# Fitting a minibinder to a BrnT family toxin

A phenylalanine, one of an adjacent pair on a helix, marks the site on our target, a bacterial BrnT family toxin. Strands, loops and a second helix complete the surface, and a 66-residue minibinder is modelled against it. Every structure and binding effect here is a model prediction, not an experimental finding.

Target sequence: MFEWDSKKADSNEAKHGVSFEEASRAFFDPGGLDGEDLAHSLKEERRYRLAQSVAGNLLVIVYTIRSRGHEKTIRLISARPANHKEKTRYQDAED

Starting binder: MSSEYSYKKTVIDSDGEEIEFLVILDGDEAMVILLNKSFDPSKAKEIRSIGKRVYEEAMEEIRKSQ

The binder meets the site with three strands, a loop and a helix. Each design adds mutations to the template, meaning the best design so far, and is compared with it. Target residues are labelled as such, and all others belong to the binder.

## Design 1

Problem: What follows from L35M/S49R, in the loop after the third strand and in the helix?

Solution: Predicted affinity increases, and this design becomes the template. M35 rests against target I65, replacing the backbone hydrogen bond from L35 to target R47. S49 has no lasting partner, whereas the long, positive R49 forms a salt bridge with target D95. Either mutation could be responsible.

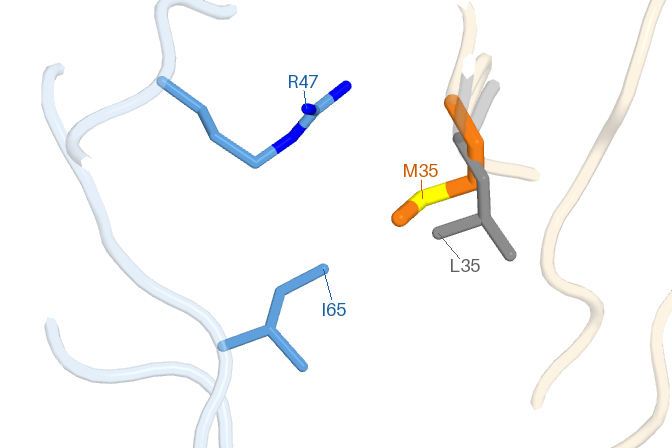
L35M near target R47 and I65, with the old side chain gray, the new one orange and target residues blue. Each close-up shows one of several predicted models, with close polar atoms joined by dashes; the discussion ignores those that don't recur across predictions.

## Design 2

Problem: How does the binder fare with M35L/R49S/K64A, two reversions plus a mutation late in the helix?

Solution: It scores below the template. L35 trades contact with target I65 for the hydrogen bond to target R47, and S49 gives up the salt bridge. Position 64 stays clear of the target, so the reversions are the likelier cause.

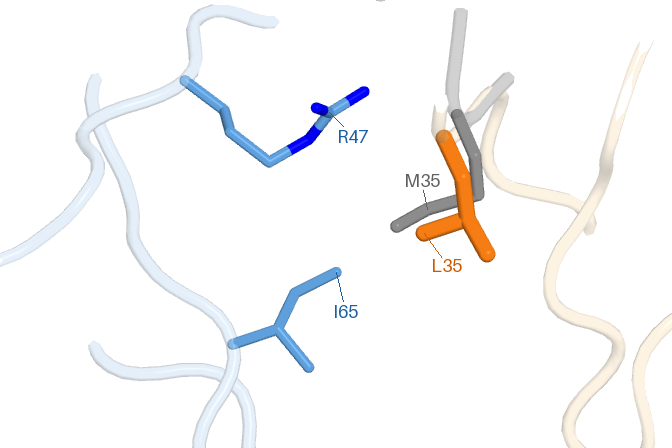
M35L with target R47 and I65.

## Design 3

Problem: What if the loop reversion comes with two helix mutations, as M35L/A44E/G51Q?

Solution: The set is predicted to stabilize the complex and is carried forward. A44 only grazes target A93, but E44 lies against target L33 and pairs with the positive target R89. Q51 supplies a side-chain amide that glycine lacks, hydrogen bonding to the backbone of target P30 and G32. These gains plausibly outweigh L35's fainter contact with target I65.

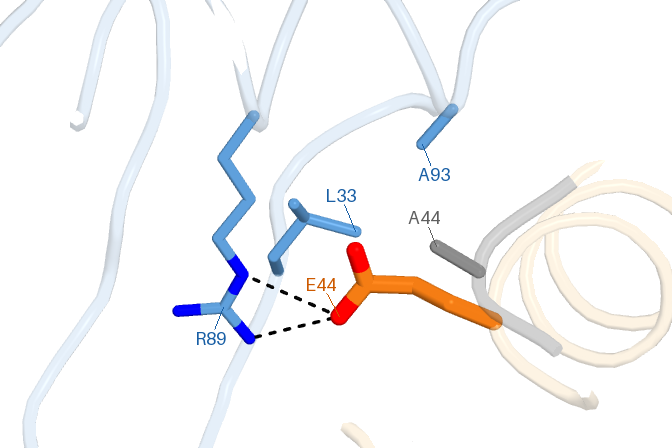
A44E with target L33, R89 and A93.

## Design 4

Problem: Does M1Q/S6T, at the N-terminus and in the first strand, make a difference?

Solution: Predicted affinity is essentially unchanged, and the template stays. Position 1 remains unengaged, and T6 brushes target H70 and K72 just as S6 does. The backbone hydrogen bond from V32 to target R49 disappears, so losing it need not be costly.

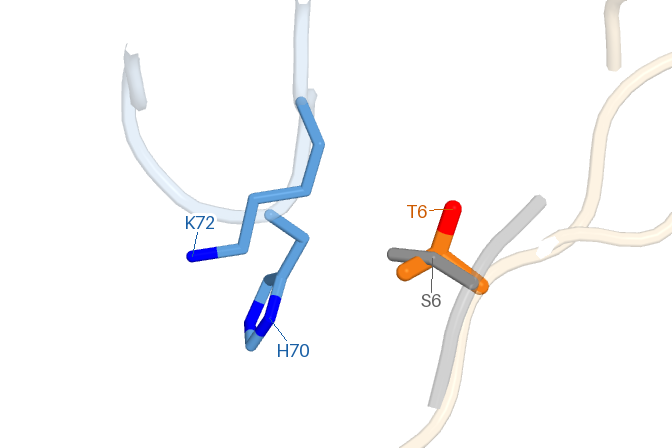
S6T with target H70 and K72.

## Design 5

Problem: What does L22S/E44R/R49I do, with one mutation in the second strand and two in the helix?

Solution: The design underperforms in silico. S22 still touches target K72 but loses leucine's nonpolar contact with target I65. R44 puts a positive charge beside target R89 where a salt bridge stood, and I49 cannot pair with target D95. Any of these could contribute.

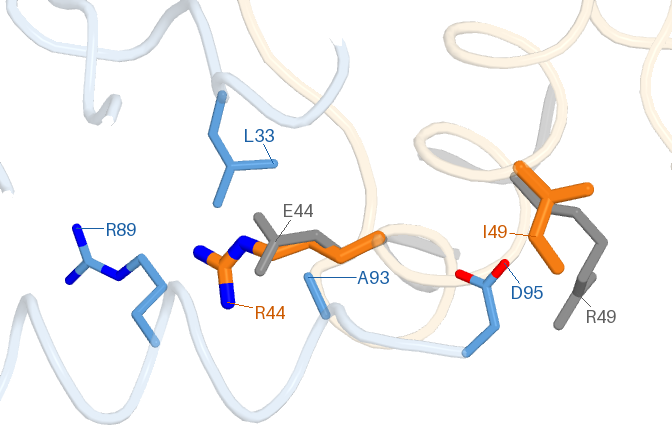
E44R and R49I with target L33, R89, A93 and D95.

## Design 6

Problem: How does L34P/R49E, in the third strand and the helix, affect the complex?

Solution: It is predicted to destabilize the complex severely. The backbone of L34 hydrogen bonds to target D34 and R47. Proline has no backbone NH to donate, and only the bond to target R47 survives. E49 also loses the salt bridge to target D95, now sharing its charge. Disrupted strand pairing probably compounds that loss.

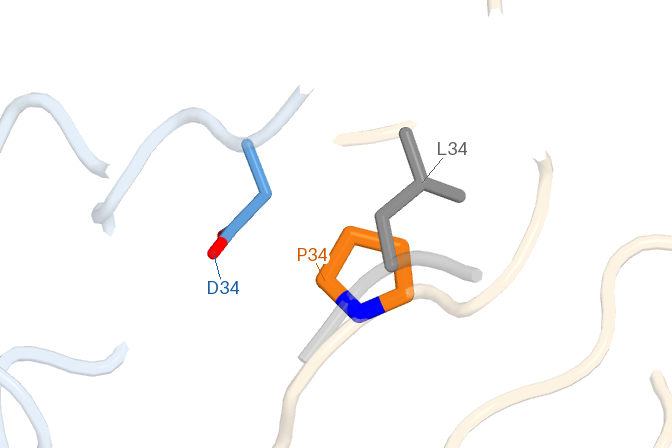
L34P with target D34.

## Design 7

Problem: Where does L22R/M31L/R49N, spanning two strands and the helix, leave the binder?

Solution: It scores far below the template. R22 leaves target I65 and brings its positive charge near target K72, while the neutral N49 only skims target D95. L31 keeps methionine's contacts with target F2, F27, F28 and I74, so the charge changes are the stronger suspects.

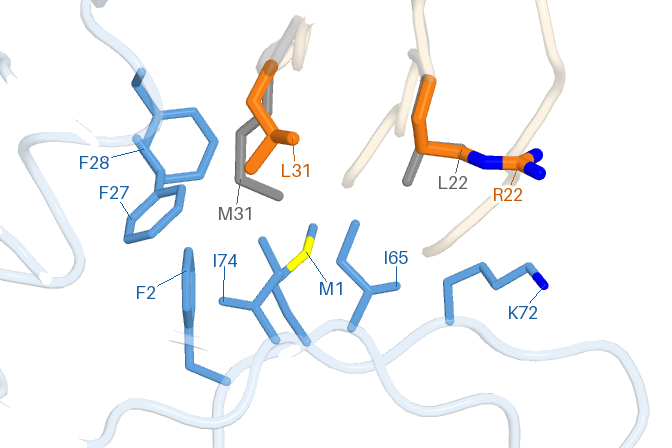
M31L and L22R with target M1, F2, F27, F28, I65, K72 and I74.

## Design 8

Problem: What happens when neighbors in the third strand change together, as I33K/L34H?

Solution: Predicted affinity decreases sharply, and the model cannot place the binder reliably. In the template, I33 nestles against target F27, D34 and I74, while L34 makes backbone hydrogen bonds. Forcing a charged lysine against the nonpolar part of this patch is probably costly, though H34 may share the blame.

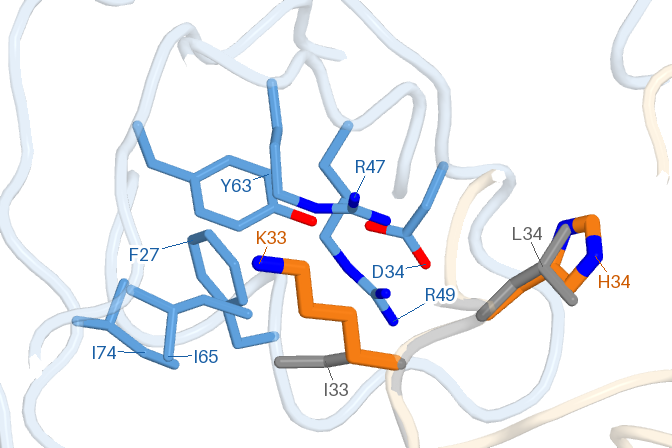
I33K and L34H laid onto the template's pose, with target F27, D34, R47, R49, Y63, I65 and I74.

## Design 9

Problem: What is the effect of L34N/F39Y/I50A, in the third strand, the loop and the helix?

Solution: The design scores level with the template, which is retained. N34 preserves the hydrogen bonds to target D34 and R47, as befits bonds made by the backbone. The hydroxyl of Y39 adds a hydrogen bond to target R89, which F39 only brushes, without a net gain. Position 50 has no partner either way.

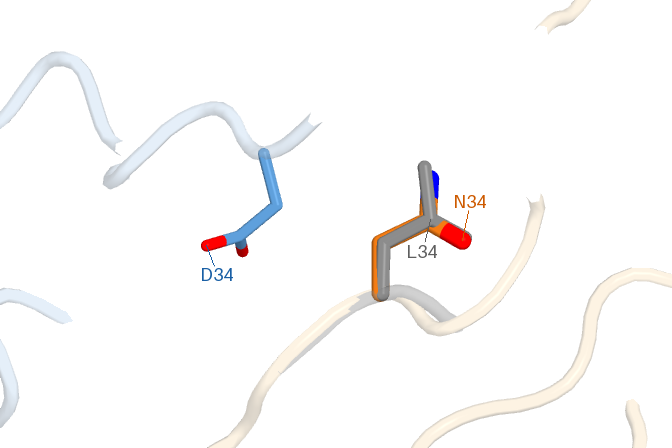
L34N with target D34.

## Design 10

Problem: How does A30G/K37S/K45I, in the same three elements, change the prediction?

Solution: It is predicted to diminish binding. Yet position 30 still grazes target F28, position 37 touches target E36, and position 45 touches target A93. The contacts explain little here, although removing lysines near acidic target residues, or loosening a strand with glycine, might matter.

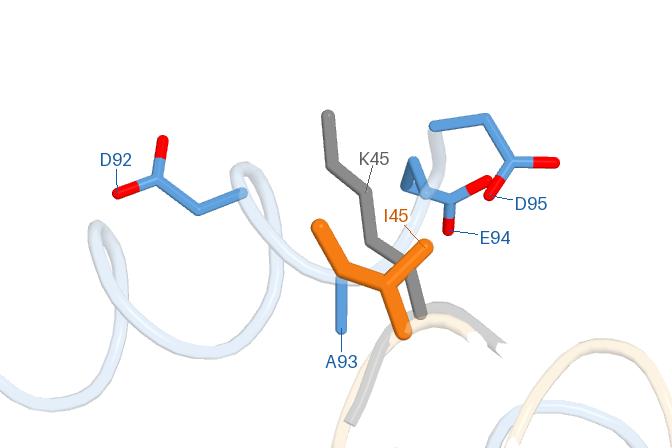
K45I with target D92, A93, E94 and D95.

## Design 11

Problem: What comes of L22A/A30Y/F39Y, in two strands and the loop?

Solution: Predicted affinity decreases. The short A22 reaches neither target I65 nor K72, and the large Y30 still only grazes target F28. Y39 again hydrogen bonds to target R89, but R49 loses its salt bridge to target D95. That loss and the vacancy at position 22 are plausible causes.

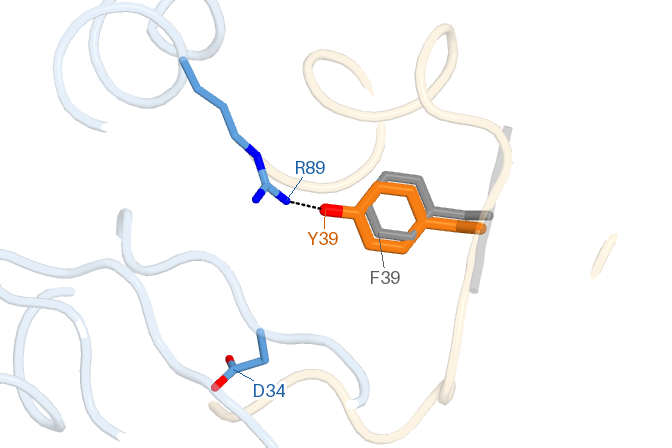
F39Y with target D34 and R89.

## Design 12

Problem: How does L22Y/E29L/Y55W, in two strands and the helix, compare?

Solution: It scores below the template. Y22 touches target K72 but not I65, so extra bulk apparently cannot stand in for leucine's shape. L29 keeps contact with target F28 but lacks the charge for E29's salt bridge to target R25. W55 lies against target P30 as tyrosine does, while K52 loses that contact.

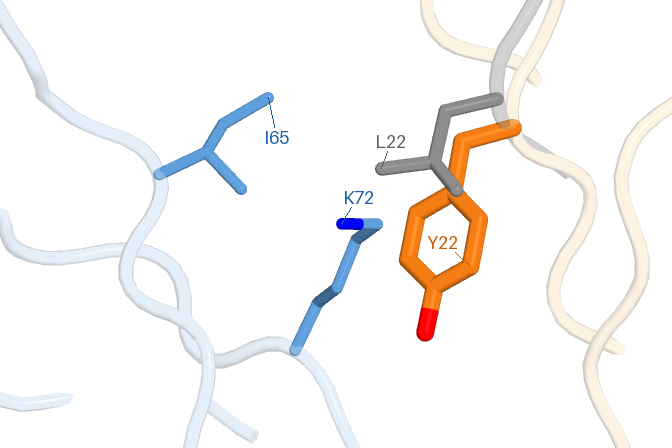
L22Y with target I65 and K72.

## Design 13

Problem: What does the model make of D26I/I33Y/E44N, also in two strands and the helix?

Solution: The design underperforms by a wide margin in silico. I26 gains contact with target M1, but N44 forfeits the salt bridge to target R89. Y33 keeps target I74 and exchanges target F27 and D34 for I65. Meanwhile, L22 loses target I65 and M31 loses target I74, suggesting that the ring crowds its neighbors.

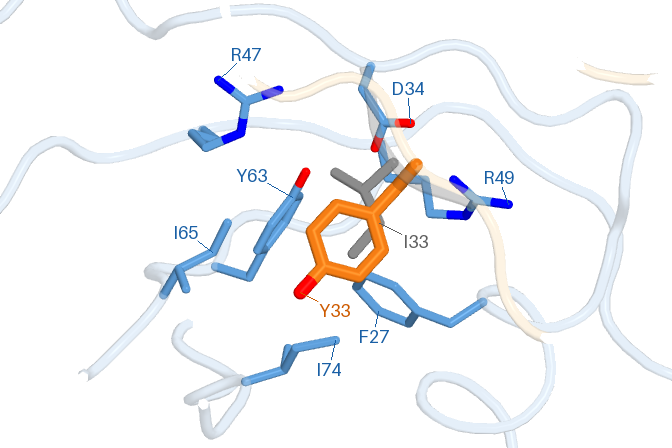
I33Y with target F27, D34, R47, R49, Y63, I65 and I74.

## Design 14

Problem: What follows from S6F/R48D, in the first strand and the helix?

Solution: The pair is predicted to destabilize the complex greatly, and no trustworthy binding arrangement emerges. In the template, R48 hydrogen bonds to target G31 and Y90 and lies along target L33, A93 and E94. Aspartate lacks that reach and may be repelled by target E94. Alternatively, F6 may be too bulky beside target H70 and K72.

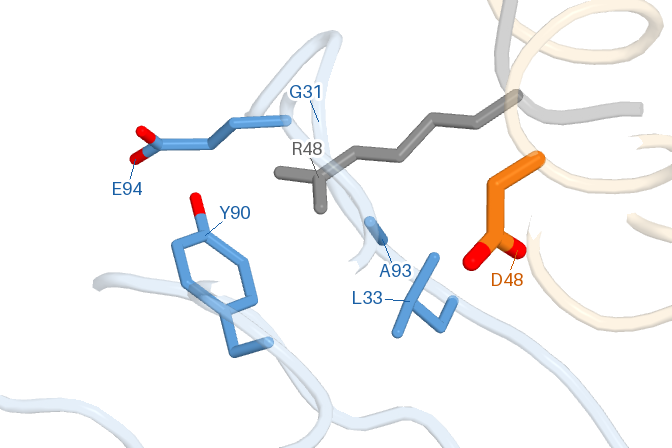
R48D with target G31, L33, Y90, A93 and E94.

## Design 15

Problem: How does the binder respond to D26V/L34N/R48S, in two strands and the helix?

Solution: These mutations are predicted to boost binding, and the design becomes the template. D26 merely brushes target F28, whereas the nonpolar V26 settles against target F28 and M1. N34 retains the backbone hydrogen bonds. S48 keeps only target A93, so arginine's extensive network proves dispensable in this model. The new hydrophobic contact may explain the gain, but V26 is not tested alone.

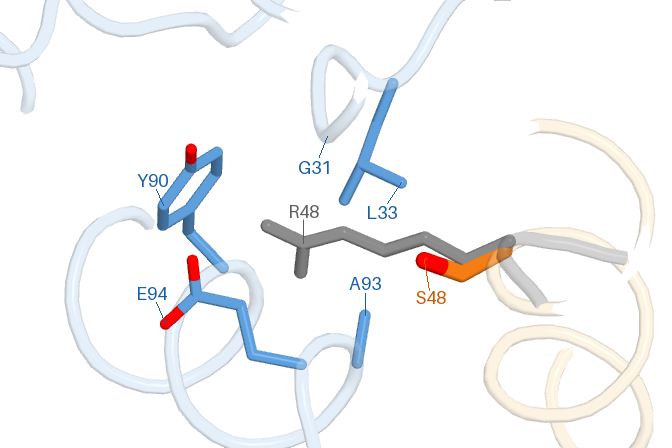
R48S with target G31, L33, Y90, A93 and E94.

## Design 16

Problem: What does L22Y/E29K/K45A, across two strands and the helix, do to this template?

Solution: Predicted affinity falls. Y22 again misses target I65, and the charge reversal at position 29 removes the salt bridge to target R25. K45 lies along target D92, A93 and D95, an acidic stretch suited to lysine, which A45 hardly reaches. V26 also loses target M1, leaving several possible causes.

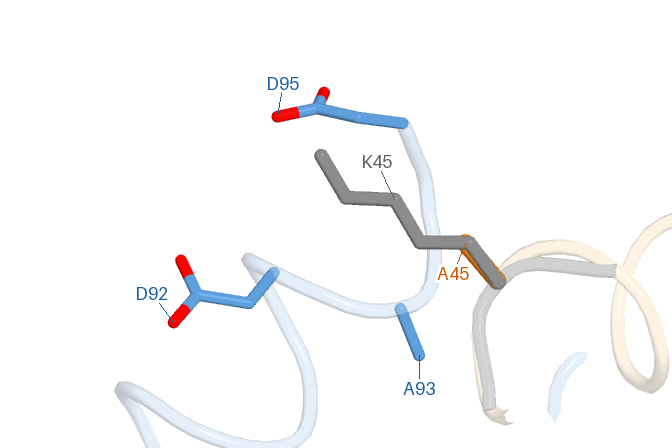
K45A with target D92, A93 and D95.

## Design 17

Problem: What happens with L25I/V26L/Q51M, in the second strand and the helix?

Solution: The design underperforms in silico. Position 25 remains unengaged, and L26 touches target M1 and F28 as valine does. Methionine cannot reproduce Q51's hydrogen bonds to the backbone of target P30 and G32 and only skims the area, making it the likeliest cause.

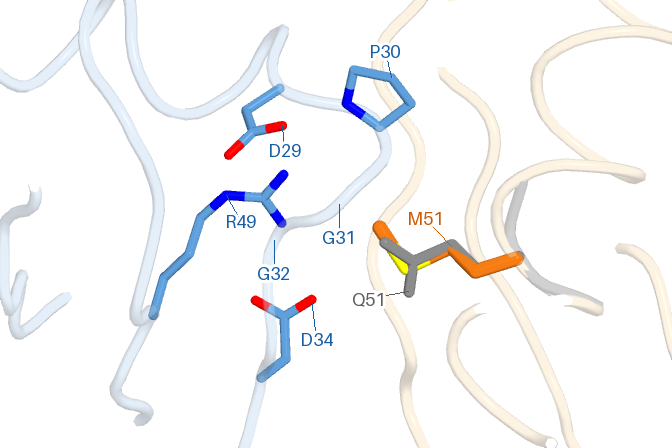
Q51M with target D29, P30, G31, G32, D34 and R49.

## Design 18

Problem: How does K8R/V32E, in the first and third strands, turn out?

Solution: It is predicted to diminish binding. K8 has no lasting partner, while R8 brings positive charge near target K72. E32 keeps valine's backbone hydrogen bond to target R49, but L35 and K37 lose theirs to target R47 and E36, and V26 leaves target M1. Repulsion or a shifted strand could account for the result.

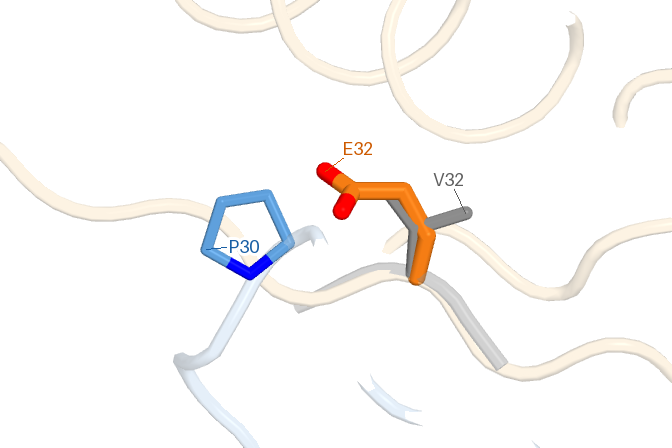
V32E with target P30.

## The resulting binder

Design 15 is the overall best. It scores far above the starting binder, has a confidently predicted interface, and differs from the start by D26V/L34N/A44E/R48S/S49R/G51Q.

Final binder: MSSEYSYKKTVIDSDGEEIEFLVILVGDEAMVINLNKSFDPSKEKEISRIQKRVYEEAMEEIRKSQ

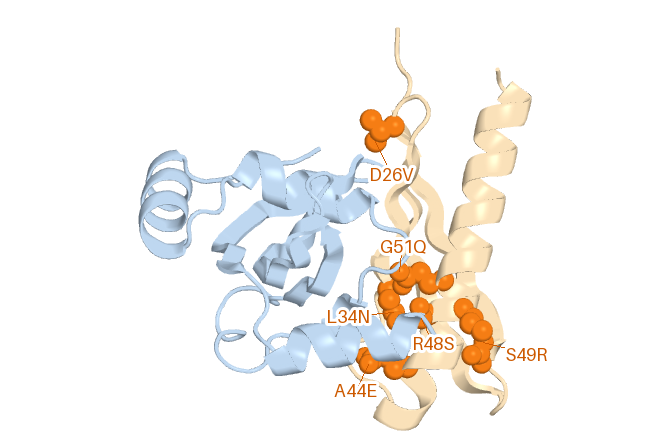
The final complex, with the target pale blue, the binder pale orange and side chains that differ from the start as orange spheres.

## What this target wants

The predictions favor a nonpolar strand face of moderate bulk: L22 against target I65, V26 against target M1 and F28, M31 among target F2, F27 and F28, and I33 against target F27 and I74. Backbone hydrogen bonds at positions 32, 34, 35 and 37 align the binder, and position 34 accepts leucine or asparagine.

Around this core, they favor complementary charges: E29 for target R25, E44 for target R89, and K45 and R49 toward the target's acidic C-terminus, although R49's salt bridge is not a steady feature of the final model. Q51 offers an amide to the target backbone, K52 and Y55 cover target P30, and a small, neutral serine suffices at position 48.

The predictions argue against replacing L22, lysine or tyrosine at 33, proline at 34, aspartate at 48, and added positive charge beside target K72 or R89. Because every design combines mutations, these preferences for single positions remain inferences.